Q: The target is a molybdenum-dependent transcriptional regulator from Pseudomonas.

Target sequence: MSLPTLLSQHIVRRPQRIALLQHIAEQGSITRAAKSAGLSYKAAWDAIDELNNLAQKPLVERSVGGKGGGGAKLSSEGERVLRLYQKLQALQAQVLEAAEEASDLDLLGRLMLRTSARNQLHGKVVAIDAQGRNDRIRLELAEGLLIDAQITHDSTLRLELETGTEVVALIKAGWLELLGIDQAATHGNNCLKGTIEEILDAEDSPSEVRIGLPNGQTLCALAEPLHLKNLGLAAGKPVQVQFAPSNILLGTPL

Starting nanobody, numbered sequentially along the chain: QVQLQQSGGGLVQAGGSLRLSCAASGRTSDIKIMGWFRQAPGKEREFVGGIFWGGDYTTYADSVRGRFTISRDDAKATVYLQMNSLKPEDTAVYYCATDNAFGLLTDPSYYDIWGQGTQVTVSS

The two are predicted to dock like this:
């Protein structure tokens, strides 16, 4: 069983232990990281020892003391493990997005709203136009609902994309631009019509706008309150959402 | 500036066939989608079929699937609607439409440019 396989089992079953590594990297202290993870100091060291045994290398190093006693930091292998954990967590999220049960979609919608996370649109590849270093990938999100993505040719090969491949299109909320229903979209952009379901205002930051699409999927966009006011946008109003093909990241389920 | 010129249509008996044409002129390199719609008297305009420009993707309304086929001639910037096994319920004015962005092929609000319309009448 490979190290990535063992780590993926820990991500699923014991997320506190990987989170402990992140807290150590951020805080430089096992004592503070243990508190942040809701663990005693002894439990935190027991968790680190278990991870070190699985990795067969030390993941955490004690720093030589400074003011306030010695600290801790991740070893180079600990940093690699954390990066791999972050990649596996993103892939886990993609697997959950591939779930087809209605309760899973409702849960994921609530999680996306709370985190202002990137948008995930499920689709199928219907055409690939290979143009040297970049490829144009045309996706069907539902029958008749199409978007265009531009990714590197290396990404097309790495993902093994071909007509019929199921994909997830990832778009950051900040990369979506809201237009009034009568505004013309920018040439070459994707433009989807939807209905504003909810606007969540925030102090000192853009509002989060949740938009329902015709296929039942939702989008979350960030918009300045003045921009919303100038367009007359509010909950229940129709809206257009545009985004450039180059602002789409593609992943495959699994 | 894309302009659409429709041709074809006319009167045909039930079970017959017709082919409609929709020729685009002007900035045809801007076209991303083309669709066929129809409107019977006293009814709303409804989707018939659509095509993604530059690929083989087509889709059709359930009422015409298997009977109607969309094809294109890229050199002439022309889209055809081949209508077979026609029924009296297919009687309508047929419109072609186009847009320079991808989106929902089945919704007429996604189309900016419309042809003038062609009457198709199917007699029993």
């Amino acid at each position: 069983m490979s190290l990535p396989t063992l780590l993926s089992q820990h991500i699923v079953r014991r997320p506190q232990r990987i989170a402990l590594l992140q807290h150590i990297a951020e805080q430089g202290s096992i004592t503070r990281a243990a508190k942040s993870a809701g663990l005693s100091y002894k439990a935190a060291w027991d968790a680190i020892d278990e991870l070190n045994n699985l990795a067969q290398k030390p993941l955490v190093e004690r720093s030589v003391g400074g003011k306030g006693g010695g600290g801790a930091k991740l070893s180079s292998e600990g940093e690699r493990v954390l990066r791999l954990y972050q990649k596996l967590q993103a892939l886990q999220a993609q697997v959950l997005e591939a779930a087809e049960e209605a309760s899973d979609l409702d849960l994921l919608g609530r999680l996306m709203l709370r985190t202002s996370a990137r948008n995930q649109l499920h689709g199928k590849v219907v055409a690939i136009d290979a143009q040297g270093r970049n490829d144009r990938i045309r996706l069907e999100l539902a029958e008749g609902l199409l978007i265009d993505a531009q990714i590197t040719h290396d990404s097309t090969l790495r993902l093994e994309l071909e007509t019929g491949t199921e994909v997830v299109a990832l778009i950051k909320a900040g990369w979506l631009e809201l237009l009034g229903i009568d505004q013309a979209a920018t040439h070459g952009n994707n433009c989807l019509k939807g209905t504003i379901e909810e606007i969540l205002d925030a102090e000192d930051s853009p509002s989060e706008v949740r938009i329902g699409l015709p296929n039942g999927q939702t989008l979350c966009a960030l918009a300045e309150p003045l921009h919303l006011k100038n367009l007359g946008l509010a909950a229940g109003k129709p809206v257009q959402v545009q985004f450039a093909p180059s602002n789409i990241l593609l992943g495959t389920p699994l | 500036q894309v302009q659409l010129q429709q041709s074809g249509g006319g009167l045909v008996q039930a079970g017959g066939s017709l082919r409609l044409s929709c020729a685009a002129s002007g900035r045809t390199s801007d076209i991303k989608i083309m669709g066929w719609f129809r409107q019977a008297p006293g009814k709303e305009r409804e989707f018939v079929g659509g095509i993604f420009w530059g690929g083989d993707y087509t889709t059709y309304a359930d009422s015409v699937r298997g009977r109607f086929t969309i094809s294109r001639d890229d050199a002439k910037a022309t889209v055809y609607l081949q209508m077979n096994s026609l029924k009296p319920e297919d009687t309508a004015v047929y419109y072609c439409a186009t847009d320079n962005a991808f989106g929902l092929l089945t919704d007429p609000s996604y189309y900016d440019i419309w042809g003038q319309g062609t009457q198709v009448t199917v007699s029993s």

A: Every structure and outcome here is computed from models of the interface, not measured.

Q: After G103L in the binder's CDR3, does it bind the target more or less avidly?

A: Far less avidly, the predictions suggest. G103 makes a backbone hydrogen bond with the backbone of target L146, and the mutant has no reliable pose. Backbones this close probably leave little room for leucine. The starting sequence remains the working design.

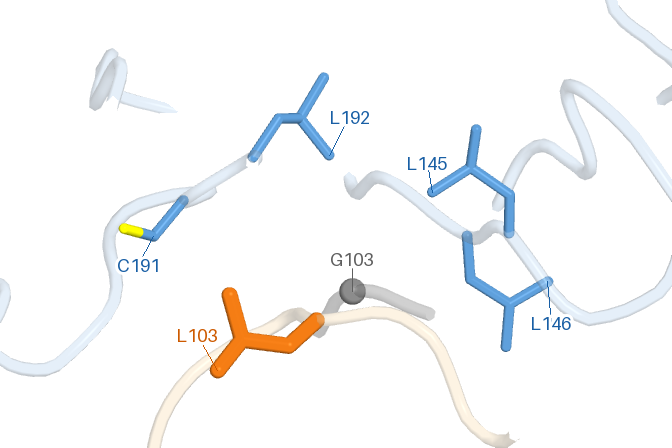
G103L laid onto the earlier pose near target L145, L146, C191 and L192, with the old residue gray, the new orange and the target blue. The close-ups each come from a single predicted structure, whose polar contacts are dashed; the text follows the consensus of the predictions, so the two can differ.

Q: What happens to binding in the L105N mutant, also in CDR3?

A: It likely drops sharply. L105 rests against target G144 and L146 and hydrogen-bonds to G144 through the backbone. With asparagine, no convincing complex emerges, presumably because a polar amide covers L146 poorly. Leucine stays.

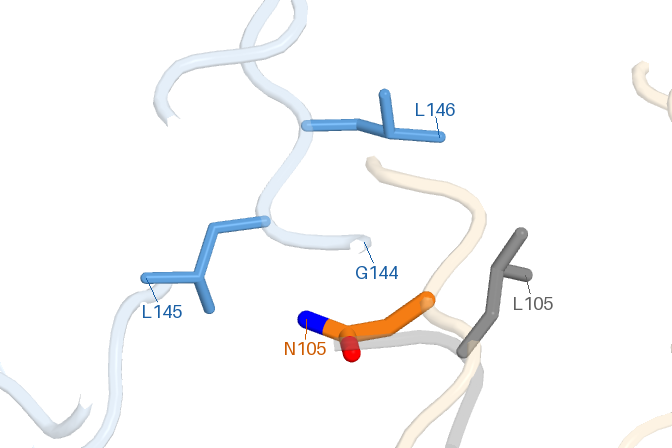
L105N beside target G144, L145 and L146.

Q: Does combining Y57R in CDR2 with L105W and Y110F in CDR3 strengthen the binder's hold?

A: No, predicted binding gets much weaker, and the placement becomes uncertain. Y57 normally lies against target V126, E140, G144 and L146, hydrogen-bonding to E140 and the G144 backbone. Y110 leans on target K193 and hydrogen-bonds to its backbone. The mutant removes both tyrosine hydroxyls and adds bulk at 105, so no single substitution can be blamed. None is kept.

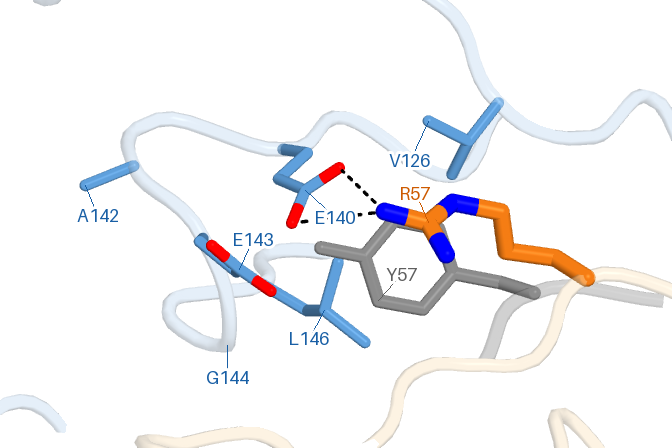
Y57R near target V126, E140, G144 and L146.

Q: Does pairing Y57F with Y110K impair binding?

A: Yes, modelled binding is badly impaired, with no dependable pose. Phenylalanine keeps the ring at 57 but lacks the hydroxyl for bonding to E140 and G144, while lysine brings a positive charge toward target K193. Either could be responsible, and both tyrosines stay.

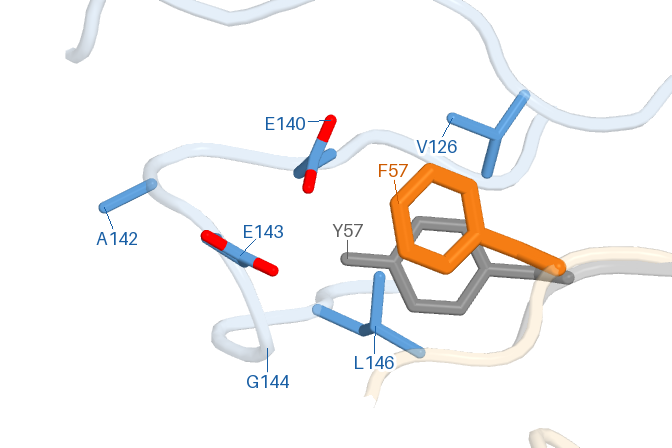
Y57F laid onto the earlier pose near target V126, E140, G144 and L146.

Q: Suppose someone swaps in A101T in CDR3. Would that be an upgrade?

A: Yes, a predicted upgrade. Alanine only grazes target N189, whereas threonine also brushes A185, T186, G188 and C191. The larger changes are next door: binder N100 now meets target H187 and forms a backbone hydrogen bond with G188, while binder F102 gains one with N189 but leaves L146. Threonine may favor an extended backbone that lines up with this target loop. This mutant becomes the working design.

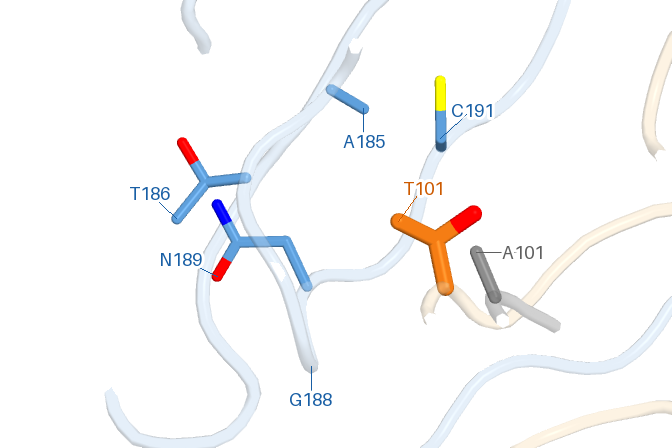
A101T beside target A185, T186, G188, N189 and C191.

Q: After K32R in CDR1, F52Y in CDR2 and F102Y in CDR3, is binding more or less avid?

A: Less avid, it seems. R32 hydrogen-bonds to target H187, which lysine only skims. Y52 lies on R138 and L146 just as phenylalanine does, and Y102 keeps its predecessor's contacts while adding a hydrogen bond to D148 and packing on G188. These gains don't explain the decline, though moving polar groups out of water may carry a cost. The set is dropped.

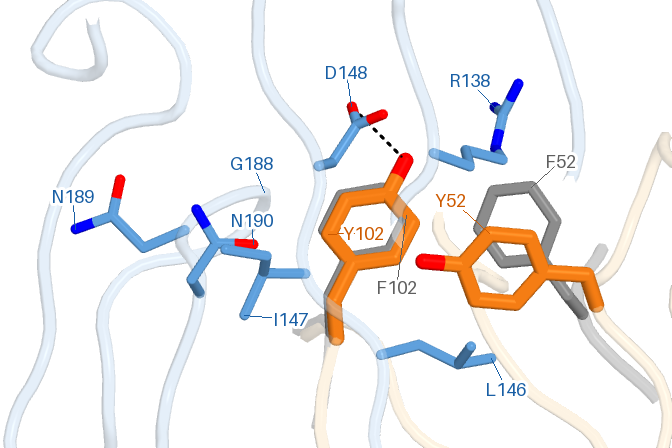
F102Y and F52Y near target R138, L146, D148 and G188.

Q: What happens to binding with T101V?

A: It likely goes down. Valine settles against target C191, replacing threonine's light touches along the neighboring loop. The two side chains are similar in shape, so threonine's hydroxyl appears to matter, although no specific hydrogen bond accounts for it. The working design keeps T101.

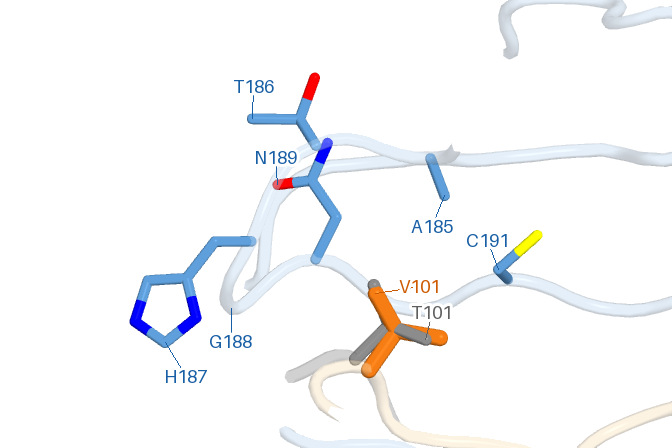
T101V beside target A185, T186, G188, N189 and C191.

Q: Do F52D and F102H together strengthen the binder's hold?

A: No, binding is expected to be far weaker. D52 forms a salt bridge with target R138 but gives up phenylalanine's contact with L146. H102 touches R138 and hydrogen-bonds to D148, yet loses the packing on N190 and the backbone bond to N189. The new polar contacts apparently cannot repay those losses, and neither substitution is kept.

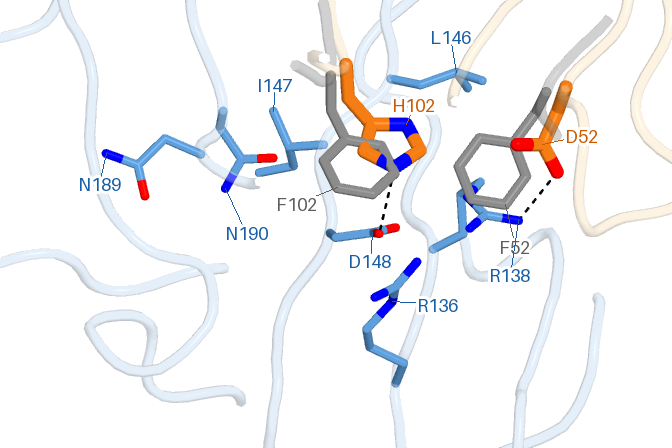
F102H and F52D near target R138, L146, D148, N189 and N190.

Q: Does T101I with Y110F impair binding?

A: Yes, severely in the prediction, which gives no trustworthy pose. Isoleucine puts a larger, nonpolar group where threonine skirts the target loop, and phenylalanine cannot make tyrosine's side-chain hydrogen bond to the K193 backbone. Their effects can't be separated, and the working design stands.

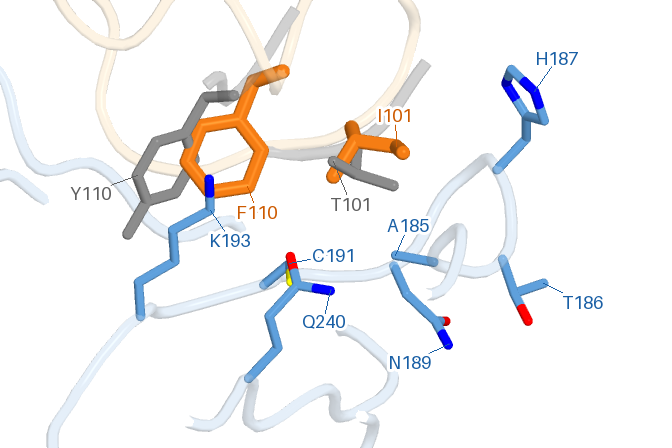
T101I and Y110F near target A185, N189, C191 and K193.

Q: Would D30N in CDR1, Y57R and L104M in CDR3 be an upgrade?

A: No, a large predicted downgrade, without a well-defined complex. In the working design, D30 touches target H187 and L104 rests on L145. Arginine at 57 could in principle pair with E140, but it sacrifices the ring lying on V126 and L146. That is a plausible cause, though the other substitutions may contribute. All are discarded.

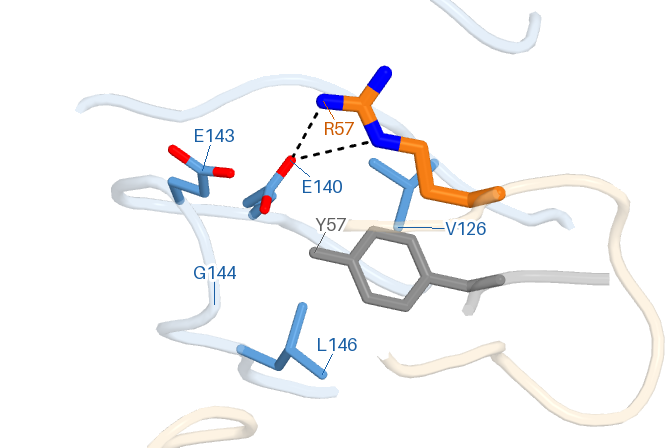
Y57R near target V126, E140, E143, G144 and L146.

Q: After F52M, G55S in CDR2 and F102I, does the binder bind more or less avidly?

A: More avidly, by prediction. M52 preserves the contacts with target R138 and L146, and S55 reaches R138 where glycine has no steady contact. I102 packs against L146, I147 and D148, retaining the backbone bonds to N189 and C191. The backbones of binder W53 and G54 also gain hydrogen bonds to R138. Replacing the rings with aliphatic side chains may let the loops sit closer, but credit belongs to the group, which enters the working design.

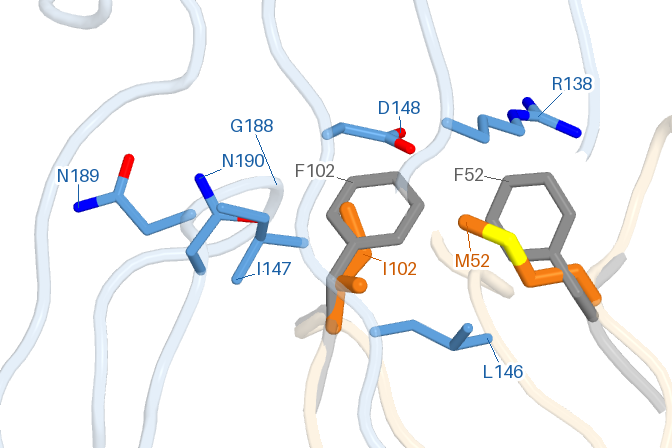
F102I and F52M near target R138, L146, I147 and D148.

Q: What happens to binding with K32R and, in CDR3, N100T?

A: It likely goes up. T100 keeps asparagine's contact with target H187 and its backbone bond to G188, and adds a hydrogen bond to H187. R32 leaves H187, where lysine rests, and approaches the like-charged target R136, while binder G54 loses its bond to R138. Threonine looks the likelier source of the gain, but it isn't tested alone. Both join the working design.

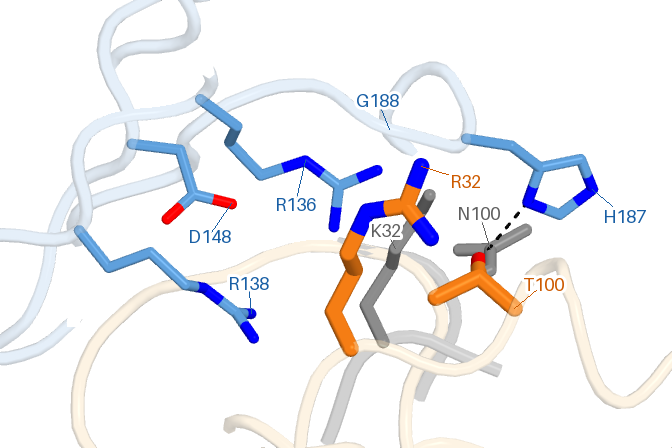
N100T and K32R near target R136, H187 and G188.

Q: Does S55L with Y110F strengthen the hold?

A: No, modelled binding is much weaker, and the pose is unresolved. S55 sits at the fringe of target A127 and R138, where leucine may crowd the interface, and F110 again lacks the hydroxyl that can bond to K193. Either may matter, and neither is carried forward.

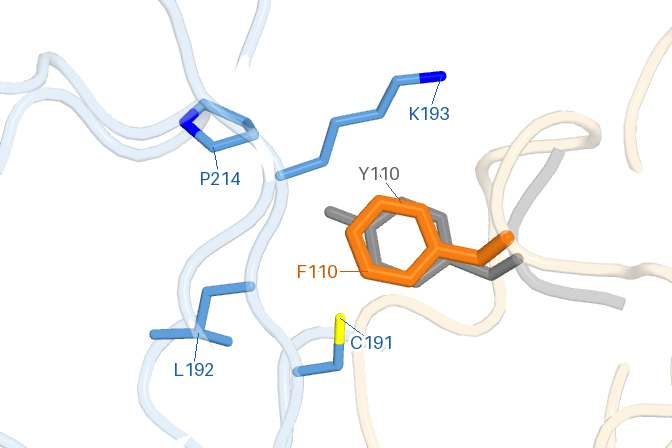
Y110F near target C191, L192, K193 and P214.

Q: Does Y57W impair binding?

A: Yes, predicted binding suffers greatly. Tryptophan still covers target V126 and L146 but loses the packing on E140 and the hydrogen bonds to E140 and G144. Binder T59 also loses hold of E143, while R32 moves away from R136. An aromatic ring alone seems insufficient here, so tyrosine stays.

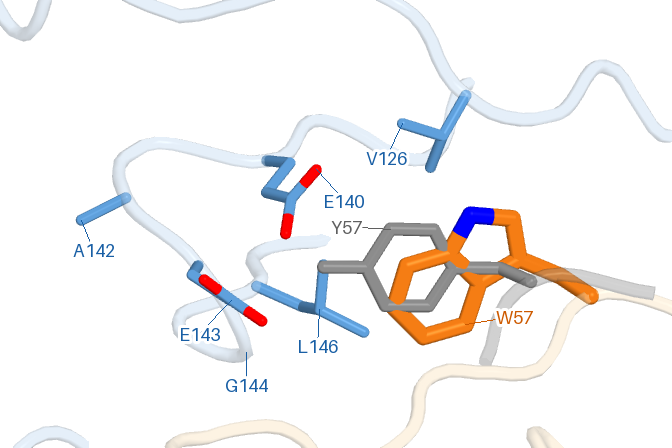
Y57W near target V126, E140, E143, G144 and L146.

Q: Which design comes out best?

A: The one carrying K32R, F52M, G55S, N100T, A101T and F102I. It is predicted to bind far better than the start, with a confidently modelled interface.

Its sequence: QVQLQQSGGGLVQAGGSLRLSCAASGRTSDIRIMGWFRQAPGKEREFVGGIMWGSDYTTYADSVRGRFTISRDDAKATVYLQMNSLKPEDTAVYYCATDTTIGLLTDPSYYDIWGQGTQVTVSS

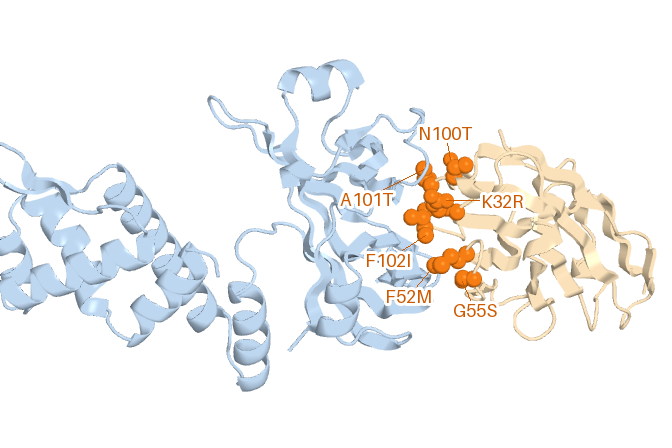
The final complex, with the target pale blue, the binder pale orange and side chains that differ from the start as orange spheres.

Q: What does this target want from a binder?

A: The predictions favor a CDR3 that pairs backbone to backbone with the target: binder T100 with G188, I102 with N189 and C191, G103 with L146, and L105 with G144. Threonine suits 101 better than alanine or valine, and at 100 it can hydrogen-bond to H187. Position 103 appears to need glycine's small size.

They also favor nonpolar cover around target L145 and L146, supplied by binder M52, I102, L104 and L105. Binder Y57 provides both a ring and hydrogen bonds to E140 and G144. At the edges, binder T59 and R65 hold target E143, the W53 backbone holds R138, and S109 and Y110 hold K193. Y110 looks worth keeping, though it is only ever changed alongside other residues.

The predictions discourage replacing Y57, putting a bulky residue at 103, or trading nonpolar contact at 52, 102 or 105 for polar groups, even when that offers a new hydrogen bond or salt bridge.